The starting design is a 71-residue minibinder with three helices, modelled against a phage virion morphogenesis protein from Pseudomonadota. Experiments play no part here: the structures and the effects on binding are all computational predictions.

Target sequence: MIDIQLHDRQVRAALQRLQQRLSDMTPVMSAIATALEAQVEKRFETATDPAGRPWKPLAPSTLSAWLDRGRGNRKKDGSLSKKGRERLASRKPLYDNGDLLGSLTSAANRTEARVGFGVPYAAFHEFGTSRMPRRGMLMGDPQARTLGEAARQAVLDTLREAIERAARGG

Starting binder sequence: MSEEEKKKSKKAFKDMAELFEKNPDAGYMPKYLSPEDRKKFDAFMNVFLDPEHQKENMKLFEEFLKEEAKK

Modelled complex:
């Protein structure tokens, strides 16, 4: 599983305040894990990285090979059929039969919220190589292991709600 | 881990990196690979199925990825 840890100062400060008021942080950590999962799912839907930038589009050769694995996508002259054009329009980077997205998982305990992918090859997309473009899924800056801004805000919103609930229960 | 086991893991990492560099869109690999490339994919995935060596293999893989990023 490839996962990230929270290194944001505002997030850490909010967590510390909650820890002083709550005996068990597990429900809060679980809510954070759920929020992080939702952010990753949105990235696959929009084909964007955690910084909001579009993933590199699929190459024409990749699209052609994908179409040729199915039937009825091409006419006899080699041009796209209506079916082929519809399938092409629905094709997104990293979203194929859902094996990568389907391995998305999260975990939480009293001290941690984690999100990651159950397949180890996810790391090639998350970091890229010298010859392969990065299509980030988890981290805004993979060197610093930071969240993207939308995910950071979702975590802060979760924590604000938890602080408000603790104040009302108190 | 023996040196032979480490070599096997590093070969699997290299072979998988070459698959992705040949097919950089490969978030959907096993279903669409040639039989030859599927063997390389399966070998890579199998590295992580050994629970005794999983942590050491993850460390080796992270080191491999850092080196690939420098190239």
């Amino acid at each position: 599983m490839i996962d990230i840890q929270l290194h944001d100062r505002q997030v850490r400060a909010a967590l510390q305040r909650l820890q002083q008021r709550l005996s068990d942080m597990t429900p809060v950590m679980s809510a954070i894990a759920t929020a992080l999962e939702a952010q990753v799912e949105k990235r696959f839907e929009t084909a964007t990285d955690p910084a909001g930038r579009p993933w590199k589009p699929l190459a024409p050769s990749t699209l052609s090979a994908w179409l040729d694995r199915g039937r009825g996508n091409r006419k006899k002259d080699g041009s796209l059929s209506k079916k082929g054009r519809e399938r092409l329009a629905s094709r997104k980077p990293l979203y194929d039969n859902g094996d990568l997205l389907g391995s998305l998982t999260s975990a939480a305990n009293r001290t941690e919220a984690r999100v990651g992918f159950g397949v180890p090859y996810a790391a090639f997309h998350e970091f890229g190589t010298s010859r392969m473009p990065r299509r980030g899924m988890l981290m805004g800056d993979p060197q610093a292991r930071t969240l993207g801004e939308a995910a950071r805000q979702a975590v802060l919103d979760t924590l604000r709600e938890a602080i408000e609930r603790a104040a009302r229960g108190g | 881990m023996s040196e032979e086991e480490k070599k096997k893991s590093k070969k699997a990492f290299k072979d998988m990196a070459e698959l992705f560099e040949k097919n950089p869109d490969a978030g959907y690999m096993p279903k669409y690979l040639s039989p030859e490339d599927r063997k390389k994919f399966d070998a890579f995935m199998n590295v992580f199925l050994d629970p005794e060596h999983q942590k050491e293999n993850m460390k080796l893989f992270e080191e491999f990825l850092k080196e690939e990023a420098k190239k």

All three binder helices gather around a short target helix bearing P120, Y121, A123 and F124. The first supplies M16, A17 and F20, the second F41, F44, M45 and F48, and the third F61 and L65. Beside this hydrophobic patch, binder E21 hydrogen-bonds to target T129. The loop after the binder's first helix reaches further out, placing D25 by target T62 and R135, and Y32 against target R69 and D96. Each mutant is built on, and compared with, the best design so far, called the reference.

With E68Q, in the binder's third helix, the modelled interaction is essentially unchanged. The glutamate only grazes target S130, and the glutamine grazes T129 and S130. A charge with no close partner probably matters little, and the starting design remains the reference.

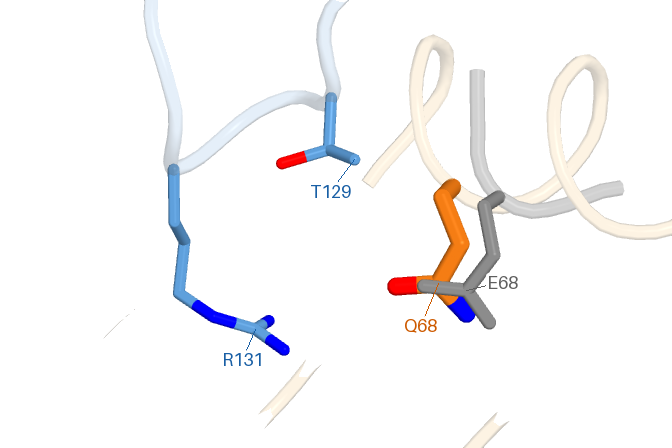
E68Q near target T129 and R131, with the old side chain in gray, the new one in orange and target residues in blue. Each close-up shows one of several predicted models, with close polar atoms joined by dashes; the discussion ignores those that don't recur across predictions.

The F44W mutant is predicted to bind much more weakly. In the binder's second helix, F44 rests against target P120, Y121 and F124, whereas the tryptophan version has no reliable bound arrangement. The larger double ring may not fit a space that a phenyl ring already fills. F44 stays.

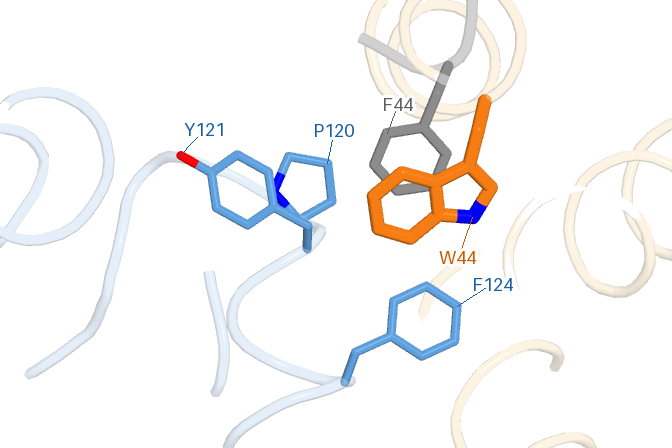
F44W with target P120, Y121 and F124.

A17M, in the binder's first helix, makes the modelled interaction much stronger. Alanine touches only target F124, while methionine keeps that contact and extends to T129, against which binder E21 now packs as well. A long, flexible side chain plausibly covers more surface at this edge of the patch. This mutant becomes the reference.

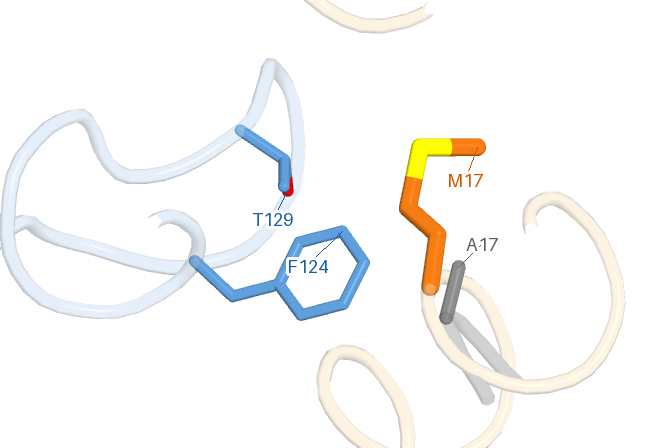
A17M beside target F124 and T129.

For F20Y/F41A, predicted binding is much weaker. The binder's new Y20 meets the same target residues as F20 did (Y121, F124, H125 and M132), but A41 loses the contact with target Y121, and the binder shifts. Crowding by the added hydroxyl or a gap left by the missing ring could be responsible, and the pair cannot tell us which. Neither is kept.

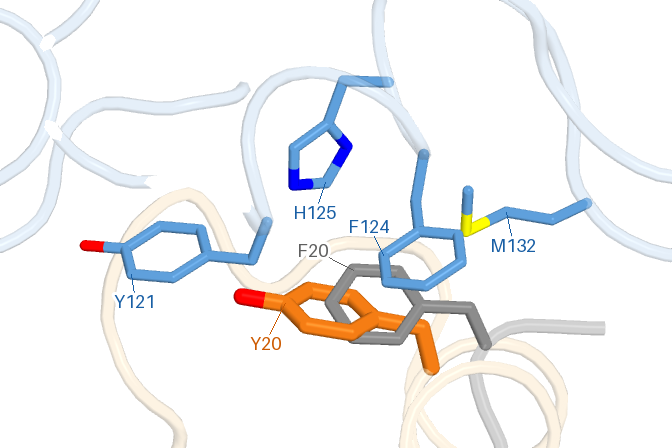
The F20Y substitution among target Y121, F124, H125 and M132.

Y32D, in the binder's loop, also weakens the modelled interaction greatly. In the reference, the tyrosine lies against target R69 and hydrogen-bonds to it. Aspartate might seem a natural partner for arginine, yet it hardly reaches R69, and the binder moves, losing contacts with target W66 and Y121. Opposite charges apparently cannot replace the ring's reach and surface, so Y32 is retained.

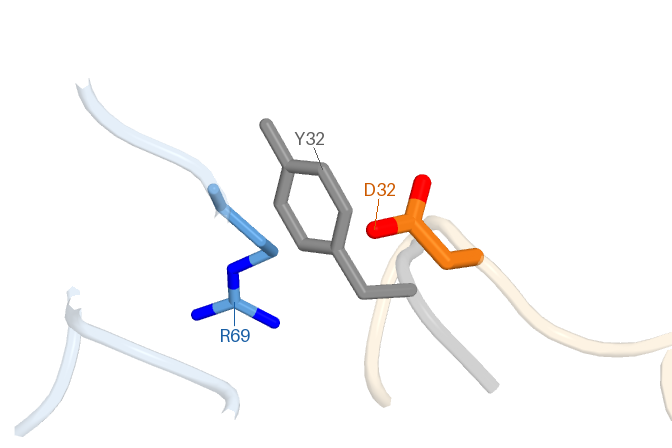
Y32D and target R69.

The F41M mutant is predicted to bind more weakly. Binder F41 packs against target Y121, which methionine only brushes. Both side chains are hydrophobic, but a flat, rigid ring seems the better match for this tyrosine. The reference is unchanged.

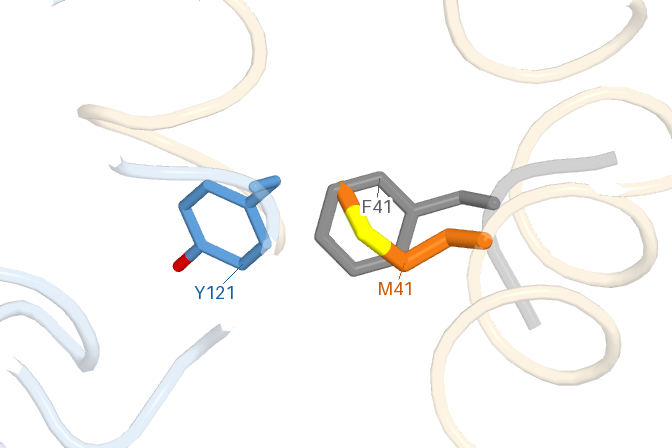
F41M next to target Y121.

With D25G/Y28L, the modelled interaction gets much weaker. Binder D25 normally forms a salt bridge with target R135 and hydrogen bonds to T62 and the A59 backbone. Binder Y28 lies against target L58, T62 and D96 and hydrogen-bonds to R91. The mutant finds no dependable placement. It removes both sets of polar groups, and glycine may also loosen the loop, so the effect cannot be assigned to either substitution. Both are dropped.

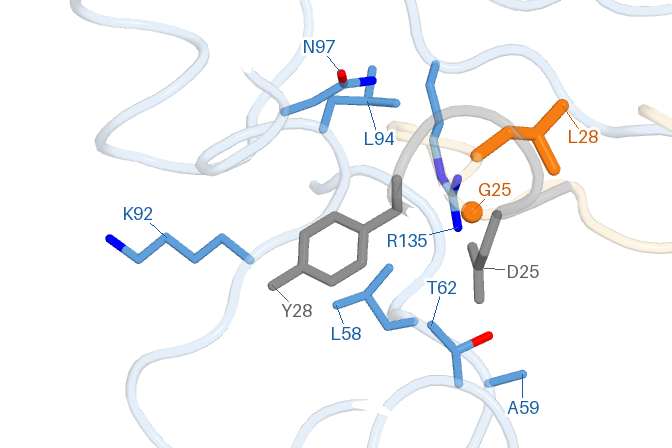
Y28L and D25G laid onto the earlier design's pose, with target L58, A59, T62, K92, L94, N97 and R135.

Y28E/S34D is predicted to bind more tightly. Binder position 28 gives up the tyrosine's contacts, and the glutamate instead hydrogen-bonds along the target backbone from D96 to L100. This stretch runs from a loop into the start of a helix, where exposed backbone NH groups typically welcome a carboxylate. Binder G27 also gains a backbone hydrogen bond to target H125. Position 34 has no lasting target contact before or after, making E28 the likelier cause, although this pair alone does not prove it. Both substitutions enter the reference.

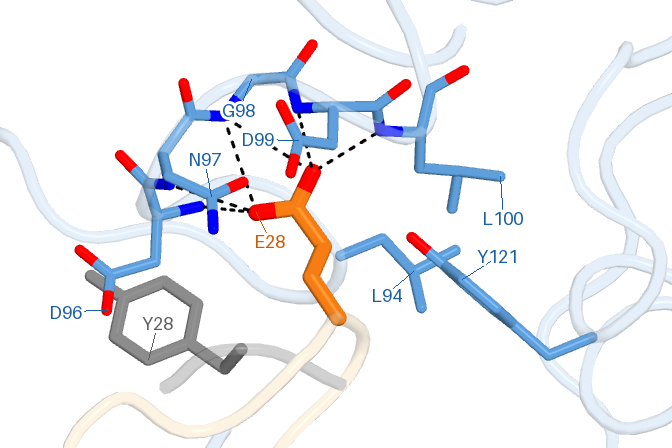
Y28E with target L94, D96, N97, G98, D99, L100 and Y121.

D25F/F61L gives a weaker modelled interaction. The binder's F25 cannot reproduce the aspartate's salt bridge and hydrogen bonds, and only skims target R91 and D96. In the third helix, L61 still touches target A123 but loses the contact F61 had with F124. Either loss could matter, and neither substitution is carried forward.

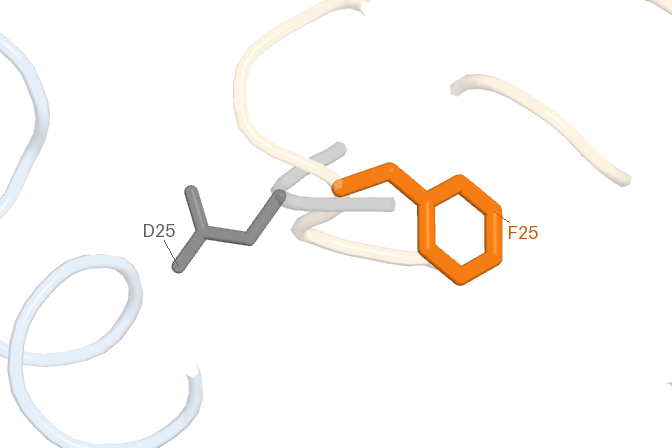
D25F, with the old binder laid onto the new pose and no target residue near enough to be drawn.

E21D leaves predicted binding about where it was. The shorter acid in the binder's first helix still hydrogen-bonds to target T129 and packs against R131, but lacks the salt bridge that E21 makes with R131 in the reference. That bridge appears to add little, as is common for charge pairs exposed to water. The reference keeps E21.

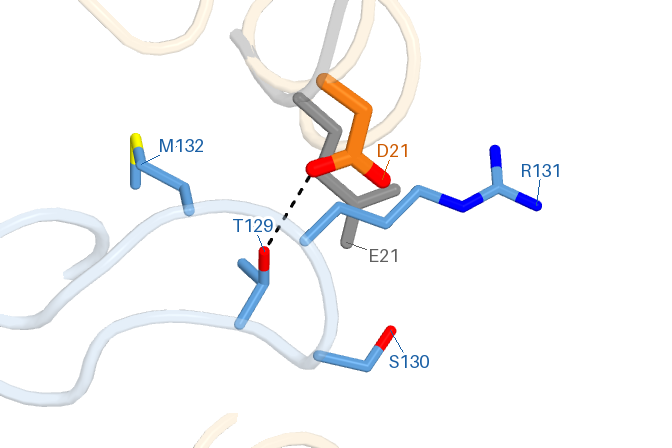
E21D beside target T129, S130, R131 and M132.

The E28R mutant is predicted to bind far more weakly. Of the glutamate's hydrogen bonds to the target backbone, arginine keeps only the link to D96. It lies against target W66 and brings its positive charge close to target R91, while binder D25 loses its hold on L58 and A59. A long cation seems poorly suited to a site that accommodates a carboxylate, and the substitution is set aside.

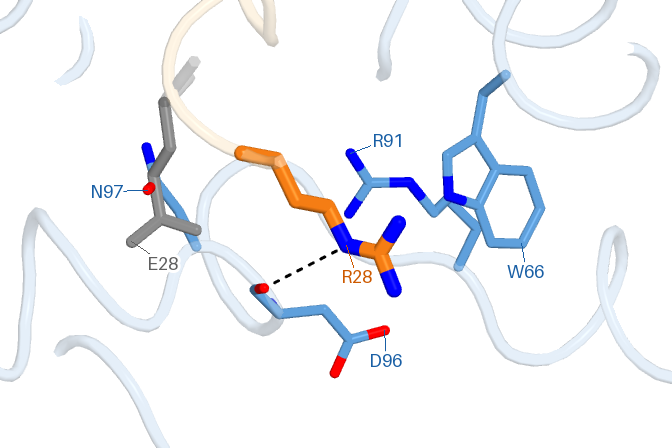
E28R with target W66, R91, D96 and N97, the old binder laid onto the new pose.

Under E28Y/Y32F, the modelled interaction weakens sharply. Binder Y28 packs among target residues including L94, L100 and H125, but the hydrogen bonds to the D96–L100 backbone vanish, as does the one from binder G27 to H125. Binder F32 meets target A65, W66 and R69, whereas Y32 has no persistent contact in the current reference. The added packing apparently does not repay the lost polar interactions. Neither substitution is adopted.

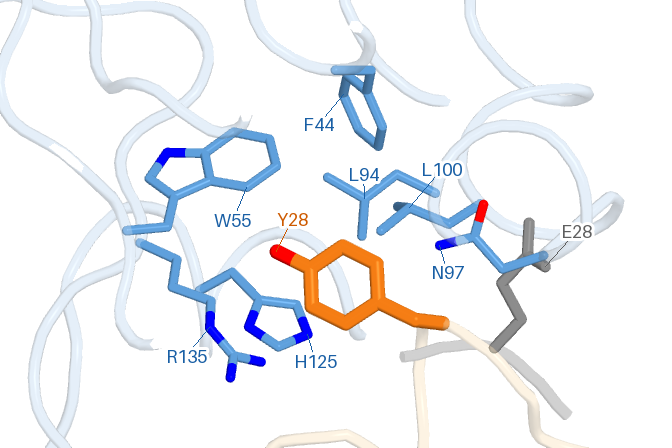
E28Y among target F44, W55, L94, N97, L100, H125 and R135.

S2T/M17A is predicted to bind about as tightly as the reference. Binder position 2 stays clear of the target with either residue, and A17 keeps its contact with target F124 while losing T129. This is surprising given the earlier gain from A17M, and the contacts do not fully explain it. Methionine may matter less once E28 is present, or new packing by binder E28 and E68 may compensate. The reference retains S2 and M17.

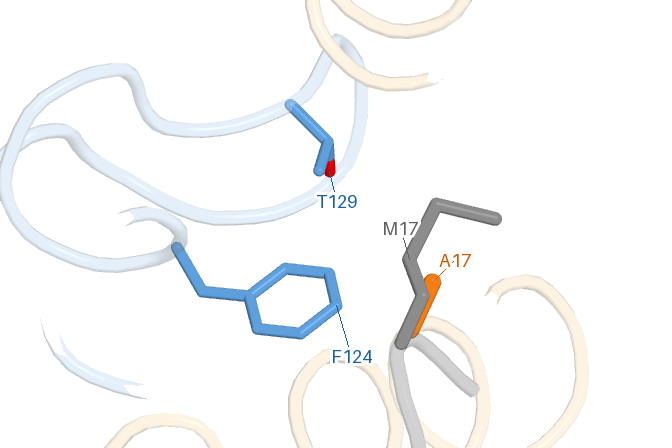
M17A beside target F124 and T129.

E28Y on its own makes the modelled interaction much weaker. The binder's tyrosine settles against target W55, H125 and R135, and the bonds to the D96–L100 backbone and from binder G27 to H125 are again lost. So Y32F is not needed for a large drop. Because D34 is still present, this mutant also supports glutamate as the source of the gain in Y28E/S34D. E28 stays.

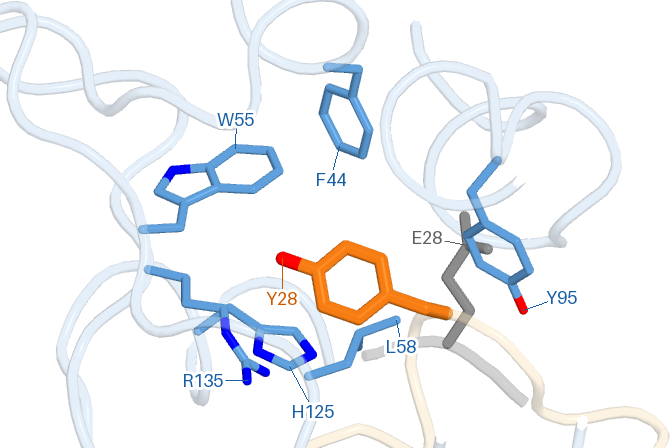
E28Y with target F44, W55, L58, Y95, H125 and R135, the old binder laid onto the new pose.

The F20M/M45Q mutant is predicted to bind more tightly. Binder M20 touches target Y121, F124, H125 and M132 just as F20 does, and Q45 takes over from M45 against target P120. Binder E28 additionally packs against target L94. With so little change in contacts, the cause is unclear. A flexible methionine may fit its pocket more comfortably, and glutamine may suit a partly exposed edge, but neither is tested alone. Both are kept.

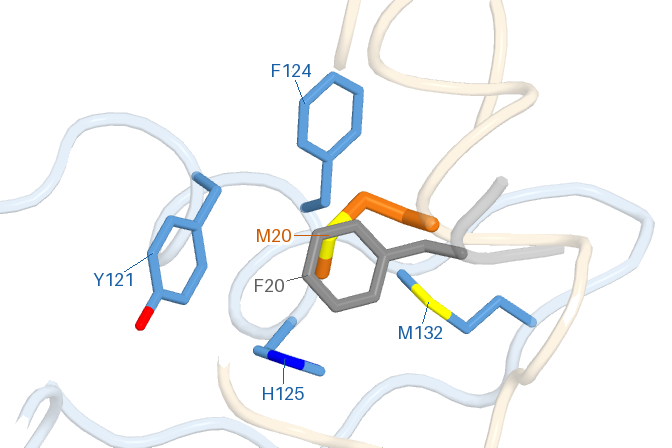
F20M among target Y121, F124, H125 and M132.

This mutant is the best design overall. It carries A17M/F20M/Y28E/S34D/M45Q and is predicted to bind much more tightly than the starting design.

Final binder sequence: MSEEEKKKSKKAFKDMMELMEKNPDAGEMPKYLDPEDRKKFDAFQNVFLDPEHQKENMKLFEEFLKEEAKK

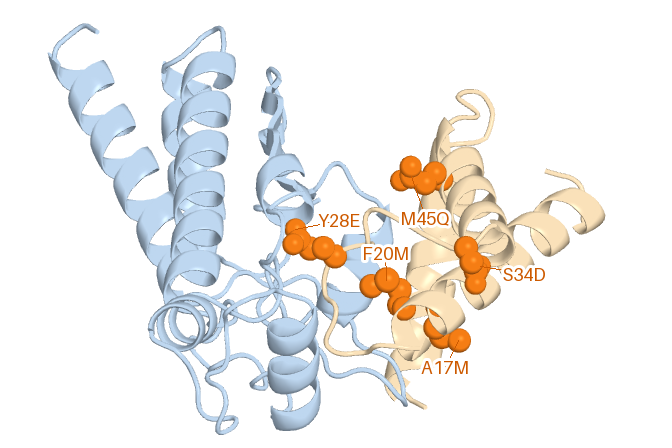
The whole final complex, with the target in pale blue, the binder in pale orange and the side chains that differ from the start as orange spheres.

For this target, the predictions favor a closely fitted hydrophobic surface around its P120, Y121 and F124. On the binder, that means phenylalanine at 41 and 44, supported by M16, F48, F61 and L65, with methionine at 20 together with glutamine at 45. Methionine is also favored at 17, though its benefit seems to depend on context. Tryptophan at 44 and methionine at 41 are best avoided.

Next to that patch, the predictions favor well-placed acids in the binder's loop. The clearest case is glutamate at 28, facing the target's D96–L100 backbone, where arginine and tyrosine both fare much worse. Aspartate at 25, between target T62 and R135, looks worth preserving, although it is only ever replaced alongside another substitution. Acid is not welcome everywhere, since aspartate in place of Y32 weakens predicted binding in the design where that ring contacts target R69. At the rim, binder positions 21 and 68 tolerate the conservative changes tried.